Client: What are the target and the starting binder?

Consultant: The target is bacterial holo-[acyl-carrier-protein] synthase: MIIGIGVDVCDISRWEAAVQRHPGMVRKMLTHTEAVMPARSQAARFAAKEALYKALGGGEGLSWQDCEVVTDGEAVRFELRGSLARRAEELGVRRVHLSLTHDAGVAVAMVVCEG

The starting design is a 68-residue helical minibinder: QDIVDENLSEDIKDMIYMAIRLTRNVDDEEKIDRQIREVADLYYDDEEEKEEAARIIRRYVRRWKARR

The predicted pose of the binder on its target:
Amino acid sequence: MIIGIGVDVCDISRWEAAVQRHPGMVRKMLTHTEAVMPARSQAARFAAKEALYKALGGGEGLSWQDCEVVTDGEAVRFELRGSLARRAEELGVRRVHLSLTHDAGVAVAMVVCEG
Amino acid sequence: QDIVDENLSEDIKDMIYMAIRLTRNVDDEEKIDRQIREVADLYYDDEEEKEEAARIIRRYVRRWKARR
């Protein structure tokens, strides 16, 4: 059963400019592993976390450090922890599907939460 | 600069939009304020800048909630 779907788009140049204006943003929104990646990969991870929040139905604040986009072979997936993992479990989420792409200067993320 | 448009830049608009998403289903005023301050904290480290951003965000969140 699909519990929720989220989609988000992040302009890569806009992400870069925002990070330059706000030096602490990467450290606050991305895990250490995500923060050392190229700008297009960072923008994709930002979009992924926004999409996840939408798929979970919002309500409680997004804990940016409680989710990480990890590489698993040629694919990516979320690792959820802490209060965000507990939130997903309370909603009956058993699987979280994630797809990322970047092209034409934008990063796109799609998330499906399945129970 | 003193131009209001610069203060309602992409950053301010993004913060307002994020705060609306985070608070749309929240009615507790203390929880709403906490969420707004957390959004400001993502963008700023300086307390004065955070307070100014929170003040602006709160105004638009309240306006949005009243007009729905």
């Amino acid at each position: 059963m699909i519990i929720g779907i989220g989609v988000d788009v992040c302009d890569i140049s806009r992400w870069e400019a925002a990070v330059q204006r706000h030096p602490g943003m990467v450290r606050k929104m991305l895990t250490h592993t995500e923060a050392v990646m190229p700008a297009r990969s960072q923008a994709a991870r930002f979009a992924a976390k926004e999409a996840l929040y939408k798929a979970l139905g919002g309500g409680e604040g997004l804990s940016w450090q409680d989710c990480e986009v990890v590489t698993d072979g040629e694919a990516v997936r979320f690792e959820l922890r802490g209060s965000l993992a507990r939130r997903a479990e309370e909603l009956g989420v058993r699987r979280v599907h994630l797809s990322l792409t970047h092209d034409a200067g934008v990063a796109v993320a799609m998330v499906v939460c399945e129970g | 600069q003193d131009i209001v448009d610069e203060n309602l830049s992409e950053d301010i608009k993004d913060m307002i939009y994020m705060a609306i998403r985070l608070t749309r289903n929240v009615d507790d005023e203390e929880k709403i304020d906490r969420q707004i301050r957390e959004v400001a904290d993502l963008y700023y480290d300086d307390e004065e800048e955070k307070e100014e951003a929170a003040r602006i965000i709160r105004r638009y969140v309240r306006r949005w909630k009243a007009r729905r």

Client: What does the site look like?

Consultant: The target offers a basic patch (Arg14, Arg21, Arg27, Lys28), a greasy surface (Met25, Met29, Trp64) beside His22, and a helix bearing Glu50, Tyr53 and Lys54 that leads into a glycine-rich loop. The binder meets the basic patch with Glu10, Asp11, Asp14 and Asp45, and the greasy surface with Leu42 and Tyr43. All structures and binding effects here are computed, not measured.

Client: What happens when binder Met18 goes to Ile, Asn25 to Trp and Tyr44 to His?

Consultant: The variant ranks lower than the start. Met18 and Asn25 only graze the target beforehand, while Tyr44 rests on target His22 and makes a backbone hydrogen bond to target Lys28. The variant has no reliable placement, so the cause stays open.

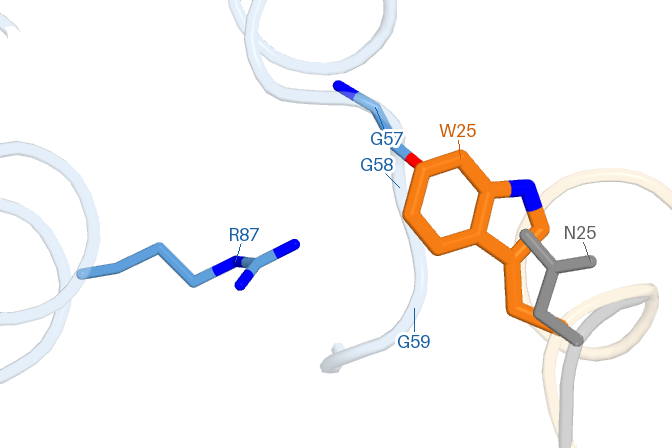
Asn25 to Trp, overlaid on the earlier pose near target Gly57, Gly58 and Gly59, with the old side chain gray, the new one orange and target residues blue. Dashes in these pictures mark polar contacts in a single prediction; some don't hold up in repeat predictions, and the text doesn't count them.

Client: How about Tyr17 to Arg with Leu22 to His?

Consultant: This pair is predicted to bind more tightly and becomes the running best. Binder His22, in helix 2, keeps leucine's packing on target Tyr53 and adds hydrogen bonds to target Glu50 and, through backbone, to Tyr53. A ring that both packs and bonds plausibly suits this partly polar spot. Position 17 goes from no steady contact to a like charge near target Arg14, which looks unhelpful, though the mutations aren't separated.

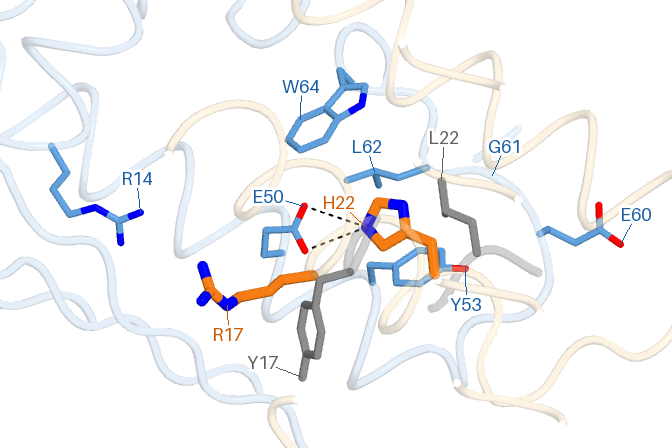
Leu22 to His and Tyr17 to Arg, with target Arg14, Glu50 and Tyr53.

Client: And Asp14 to Pro, Asp41 to Tyr and Leu42 to Tyr?

Consultant: That ranks far below the running best, with no dependable pose. It removes the binder's Asp14 salt bridge to target Arg14 and replaces Leu42, which nestles against target Met29 and Trp64. Proline may also disrupt helix 2.

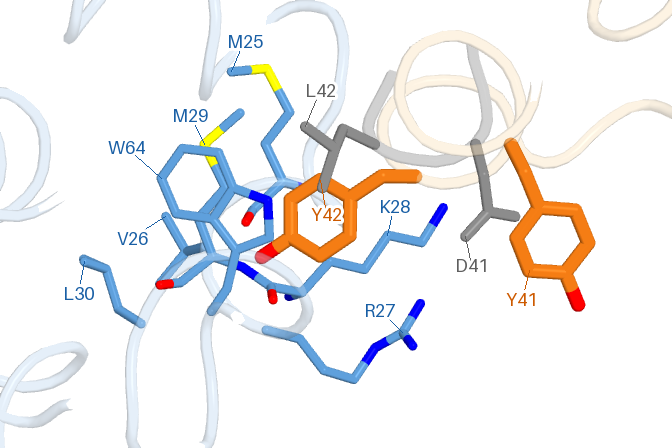
Leu42 to Tyr and Asp41 to Tyr, overlaid on the earlier pose near target Lys28, Met29 and Trp64.

Client: What does Asp11 to Glu with Val26 to Ser do?

Consultant: It is expected to reduce affinity. The longer acid keeps the salt bridge to target Arg21 but loses the hydrogen bond to target His22. In the binder's loop, serine gives up valine's packing on target Gly59. Either loss could matter.

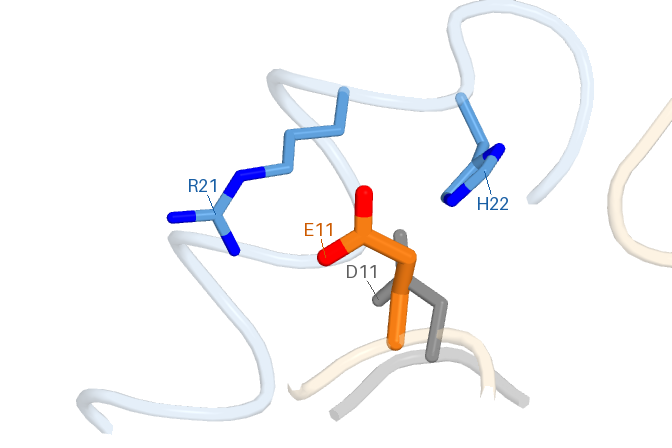
Asp11 to Glu, with target Arg21 and His22.

Client: How does Leu42 to Tyr with Tyr43 to Thr fare?

Consultant: Predicted binding is much weaker, and no pose can be trusted. These helix 3 neighbours normally cover the greasy surface, Tyr43 lying on target His22 and Met25. Tyrosine may be too bulky at 42, and threonine too short at 43.

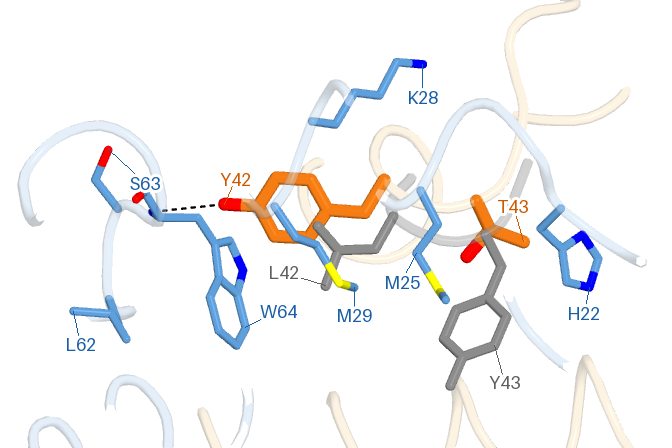
Leu42 to Tyr and Tyr43 to Thr, with target His22, Met25, Met29 and Trp64.

Client: What about Asp11 to Glu with Tyr43 to Phe?

Consultant: The design ranks far worse. The binder shifts: Phe43 still packs on target His22 and Met25 and reaches Met29, but the backbone hydrogen bond to His22 goes. Glu11 keeps both of aspartate's polar links. Elsewhere, binder Met18 leaves target Phe46 as Met15 arrives. These exchanges don't readily explain so large a drop.

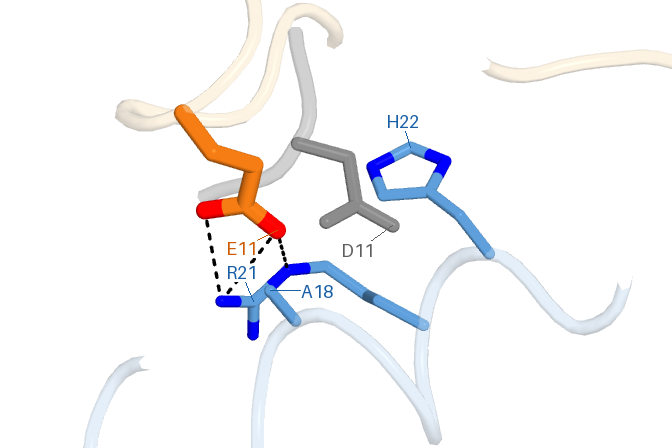
Asp11 to Glu, with target Ala18, Arg21 and His22, the old binder overlaid on the new pose.

Client: And Asp11 to Glu, Val26 to Ala and Leu42 to Pro?

Consultant: This step ranks lower. Glu11 misses the hydrogen bond to target His22, Ala26 hardly reaches target Gly59, and binder Tyr44 comes off target His22. Pro42 adds target Met25 and Lys28 to leucine's partners, but proline can strain a helix, so wider contact need not help.

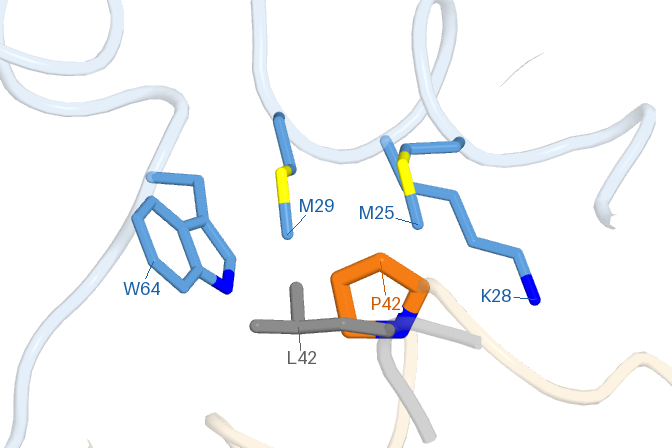
Leu42 to Pro, with target Met25, Lys28, Met29 and Trp64.

Client: What comes of Leu42 to Phe with Tyr44 to Gln?

Consultant: Affinity is expected to fall sharply, and the placement is uncertain. Phenylalanine keeps position 42 hydrophobic but may fit poorly between target Met29 and Trp64, while glutamine removes the ring that leans on target His22.

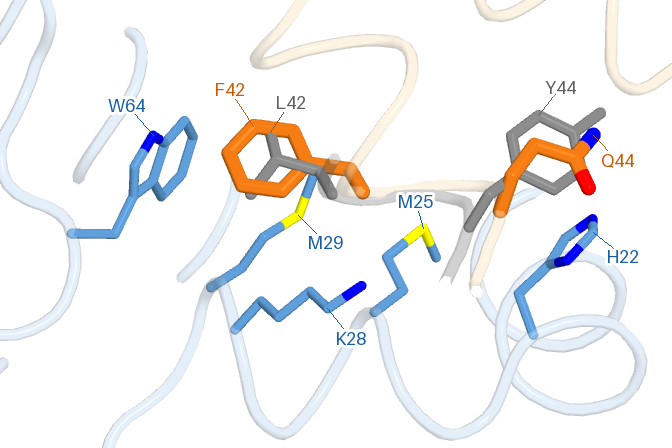
Leu42 to Phe and Tyr44 to Gln, with target His22, Lys28, Met29 and Trp64.

Client: And Met18 to Pro with Arg21 to Lys?

Consultant: It ranks much lower, without a credible pose. In the running best, binder Met18 packs on target Phe46 and binder Arg21 pairs with target Glu50. Lysine keeps the charge, so proline in the middle of helix 2 is the likelier, though unproven, cause.

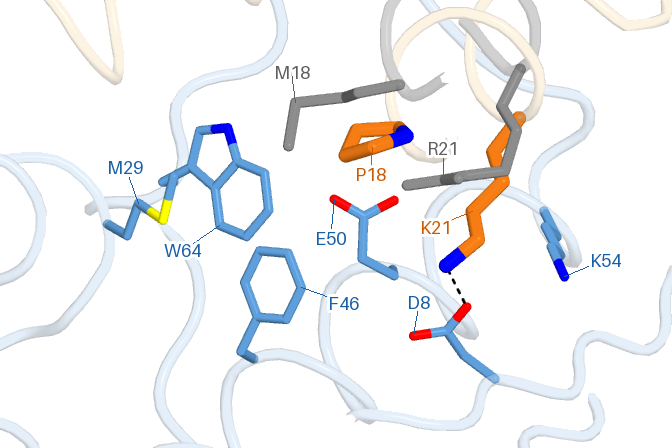
Arg21 to Lys and Met18 to Pro, with target Phe46, Glu50 and Lys54.

Client: How about Arg17 to Gly with Tyr43 to Leu?

Consultant: The variant is predicted to bind far more weakly, and its position is unresolved. Glycine removes a like charge near target Arg14 but may loosen the helix. Leucine lacks the flat ring that Tyr43 lays on target His22 and Met25.

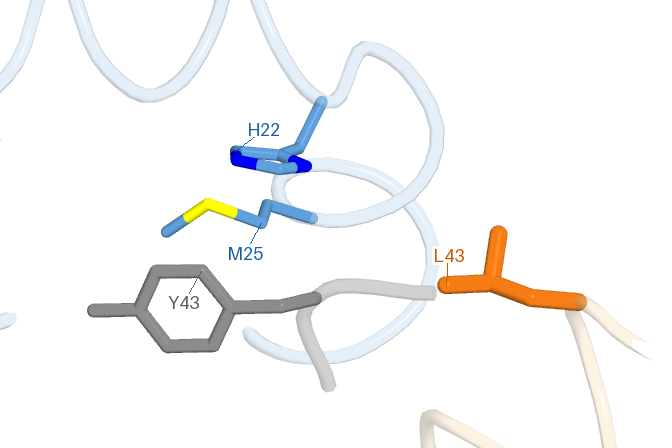
Tyr43 to Leu, overlaid on the earlier pose near target His22 and Met25.

Client: What about Asp14 to Ser, Arg17 to Tyr and His22 to Leu?

Consultant: That ranks worse. Ser14 trades the salt bridge to target Arg14 for a hydrogen bond, and Tyr17 makes no steady contact. Leu22 holds onto target Tyr53, but its side chain cannot hydrogen-bond to target Glu50. Both polar losses may contribute.

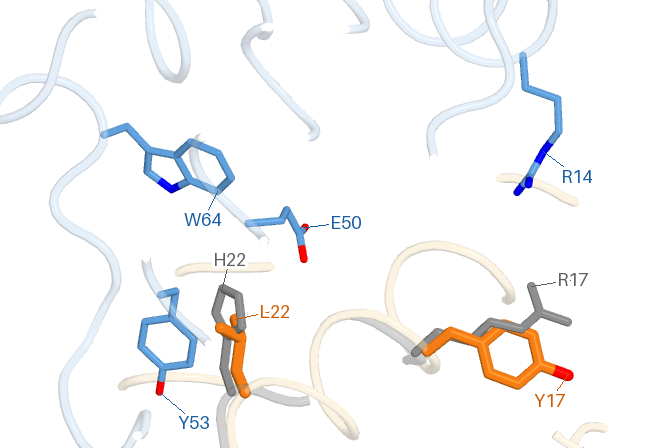
His22 to Leu and Arg17 to Tyr, with target Arg14, Glu50 and Tyr53.

Client: And Leu42 to Met, Tyr43 to Phe and Tyr44 to Phe?

Consultant: A large reduction in affinity is expected. All three residues keep their partners, and binder Asp41 even gains a salt bridge to target Lys28. The contacts don't account for this result.

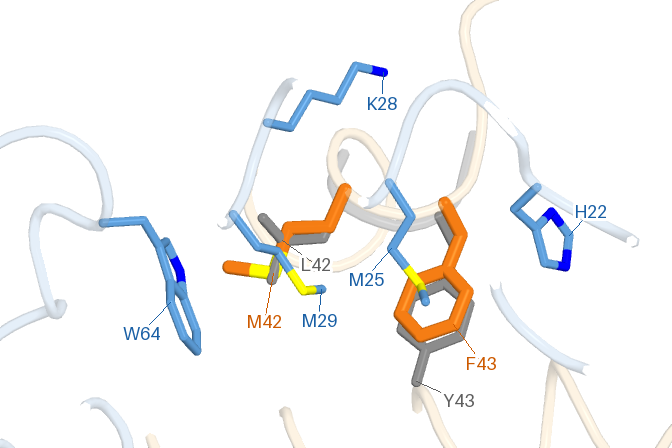
Leu42 to Met and Tyr43 to Phe, with target His22, Met25, Met29 and Trp64.

Client: What happens with Asp11 to Gln and Asp45 to Arg?

Consultant: The pair ranks far lower and finds no convincing pose. Binder Asp11 normally pairs with target Arg21, and Asp45 with target Arg27 and Lys28. Neutralizing one acid and reversing the other probably spoils the charge match.

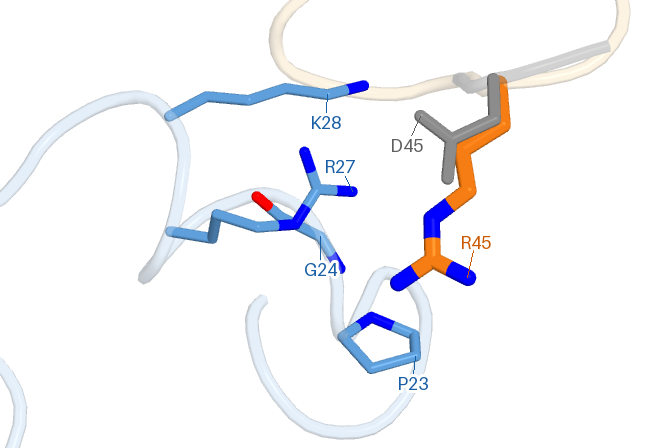
Asp45 to Arg, overlaid on the earlier pose near target Arg27 and Lys28.

Client: And Asp11 to Tyr, Arg17 to Glu and Asp45 to Trp?

Consultant: Binding is predicted to be much weaker, with the pose in doubt. Glu17 could in principle complement target Arg14, but two acids that form salt bridges become bulky, uncharged rings, which presumably suit the basic patch poorly.

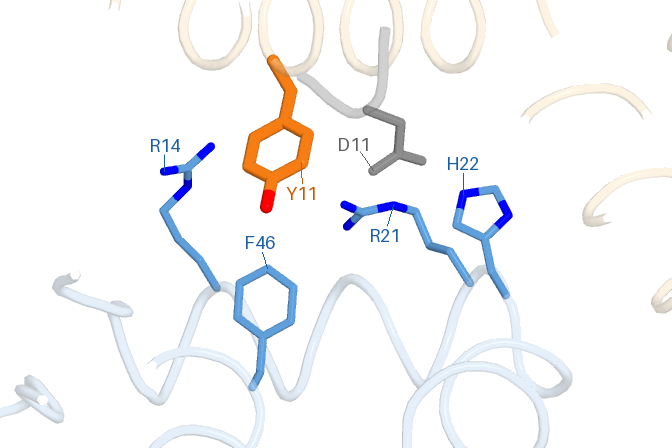
Asp11 to Tyr, overlaid on the earlier pose near target Arg14, Arg21 and His22.

Client: How does Ile32 to Val with Gln35 to Ile fare?

Consultant: It is expected to enhance affinity and is the new running best. Gln35, in helix 3, only brushes the glycine-rich loop, whereas isoleucine packs on target Gly59 and Glu60. Glycine leaves backbone exposed, plausibly a good surface for a branched hydrophobic side chain. Position 32 has no steady contact either way. The binder also shifts, bringing Ser9 and Ile12 onto target His22, parting Arg17 from target Arg14 and taking Met18 off target Phe46, so the gain may be spread out.

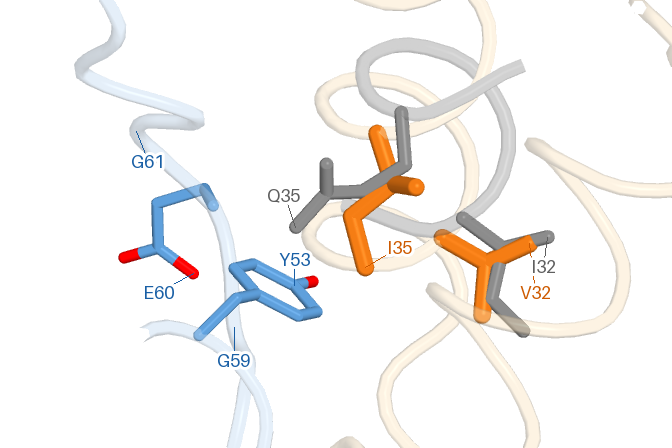
Gln35 to Ile and Ile32 to Val, with target Tyr53, Gly59, Glu60 and Gly61.

Client: What about Arg21 to Ser, Glu38 to Asp and Arg67 to Ser?

Consultant: This ranks higher and takes over as the running best. Asp38 keeps the hydrogen bond to the backbone of target Gly61 but no longer presses on target Glu60, perhaps easing repulsion between acids. Binder Thr23 loses its packing on target Gly59. Positions 21 and 67 have no steady contact before or after, though shedding two positive charges may suit a basic site.

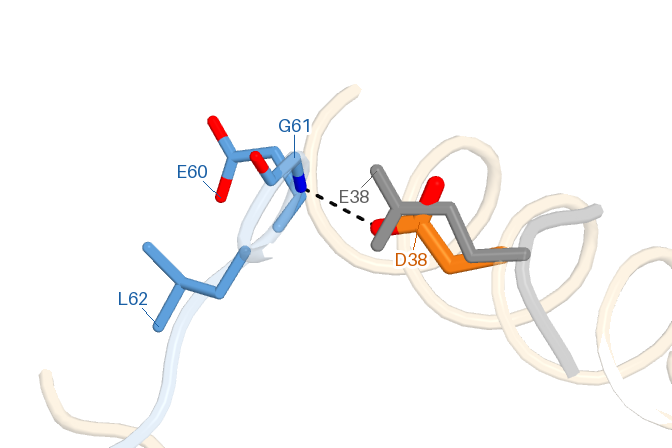
Glu38 to Asp, with target Glu60, Gly61 and Leu62.

Client: And Met18 to Leu with Ala19 to Val?

Consultant: The variant is predicted to bind more weakly. Binder Met18 now spans target Glu50, Tyr53 and Lys54, but leucine reaches only Glu50, and Val19 loses alanine's contact with Tyr53. Branching may fit badly here. The pose shifts, pulling binder Ser9 and Ile12 off target His22, although binder His22 regains its hydrogen bond to target Glu50.

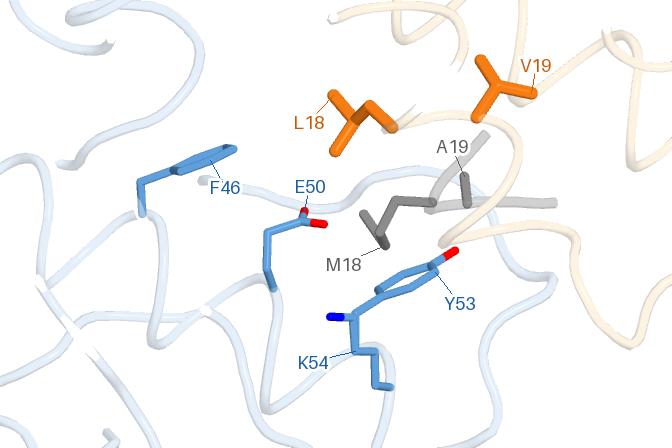
Met18 to Leu and Ala19 to Val, with target Glu50, Tyr53 and Lys54.

Client: What comes of Asp14 to Ser, His22 to Leu and Leu42 to Ile?

Consultant: It ranks far worse, with no reliable pose. Three anchors change together: the salt bridge to target Arg14, the histidine now lying against target Lys54 and Gly58, and the leucine on target Met29 and Trp64. Their shares can't be separated.

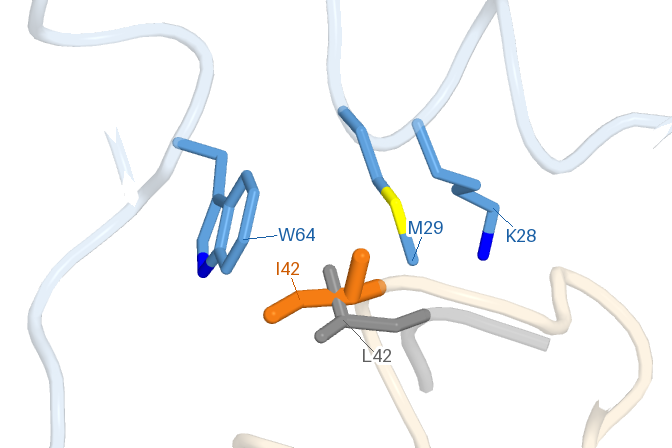
Leu42 to Ile, overlaid on the earlier pose near target Lys28, Met29 and Trp64.

Client: Which design is best overall?

Consultant: It carries Tyr17 to Arg, Arg21 to Ser, Leu22 to His, Ile32 to Val, Gln35 to Ile, Glu38 to Asp and Arg67 to Ser. It ranks far above the start, with a confidently predicted interface: QDIVDENLSEDIKDMIRMAISHTRNVDDEEKVDRIIRDVADLYYDDEEEKEEAARIIRRYVRRWKASR

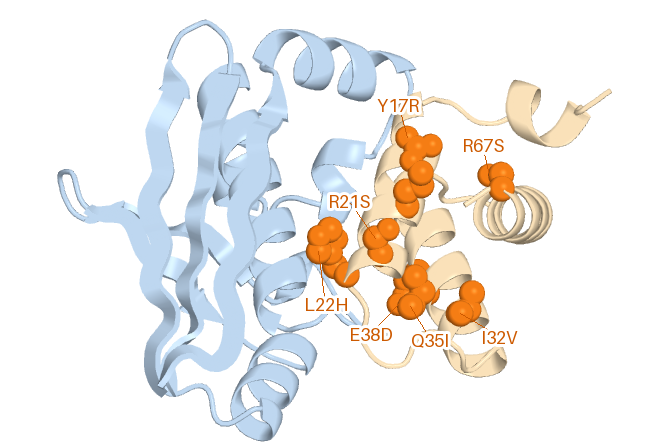
The final complex, target pale blue and binder pale orange, with side chains that differ from the start as orange spheres.

Client: So what does this target want from a binder?

Consultant: The predictions favor aspartates at binder positions 11, 14 and 45, facing target Arg14, Arg21, Arg27 and Lys28. They favor Leu42 on target Met29 and Trp64, followed by tyrosines at 43 and 44, with Tyr43 covering target His22 and Met25. Along the target's Glu50 to Lys54 stretch, they favor a flexible Met18, a small Ala19 and a polar ring at 22. Against its glycine-rich loop, they favor hydrophobic Ile35 and a short acid at 38.

Every step changes several residues, so these preferences are inferences. With that caveat, the predictions argue against prolines in the binding helices, against removing or reversing the anchoring acids, and against even conservative swaps at 42 and 43, since every variant that alters either ranks lower.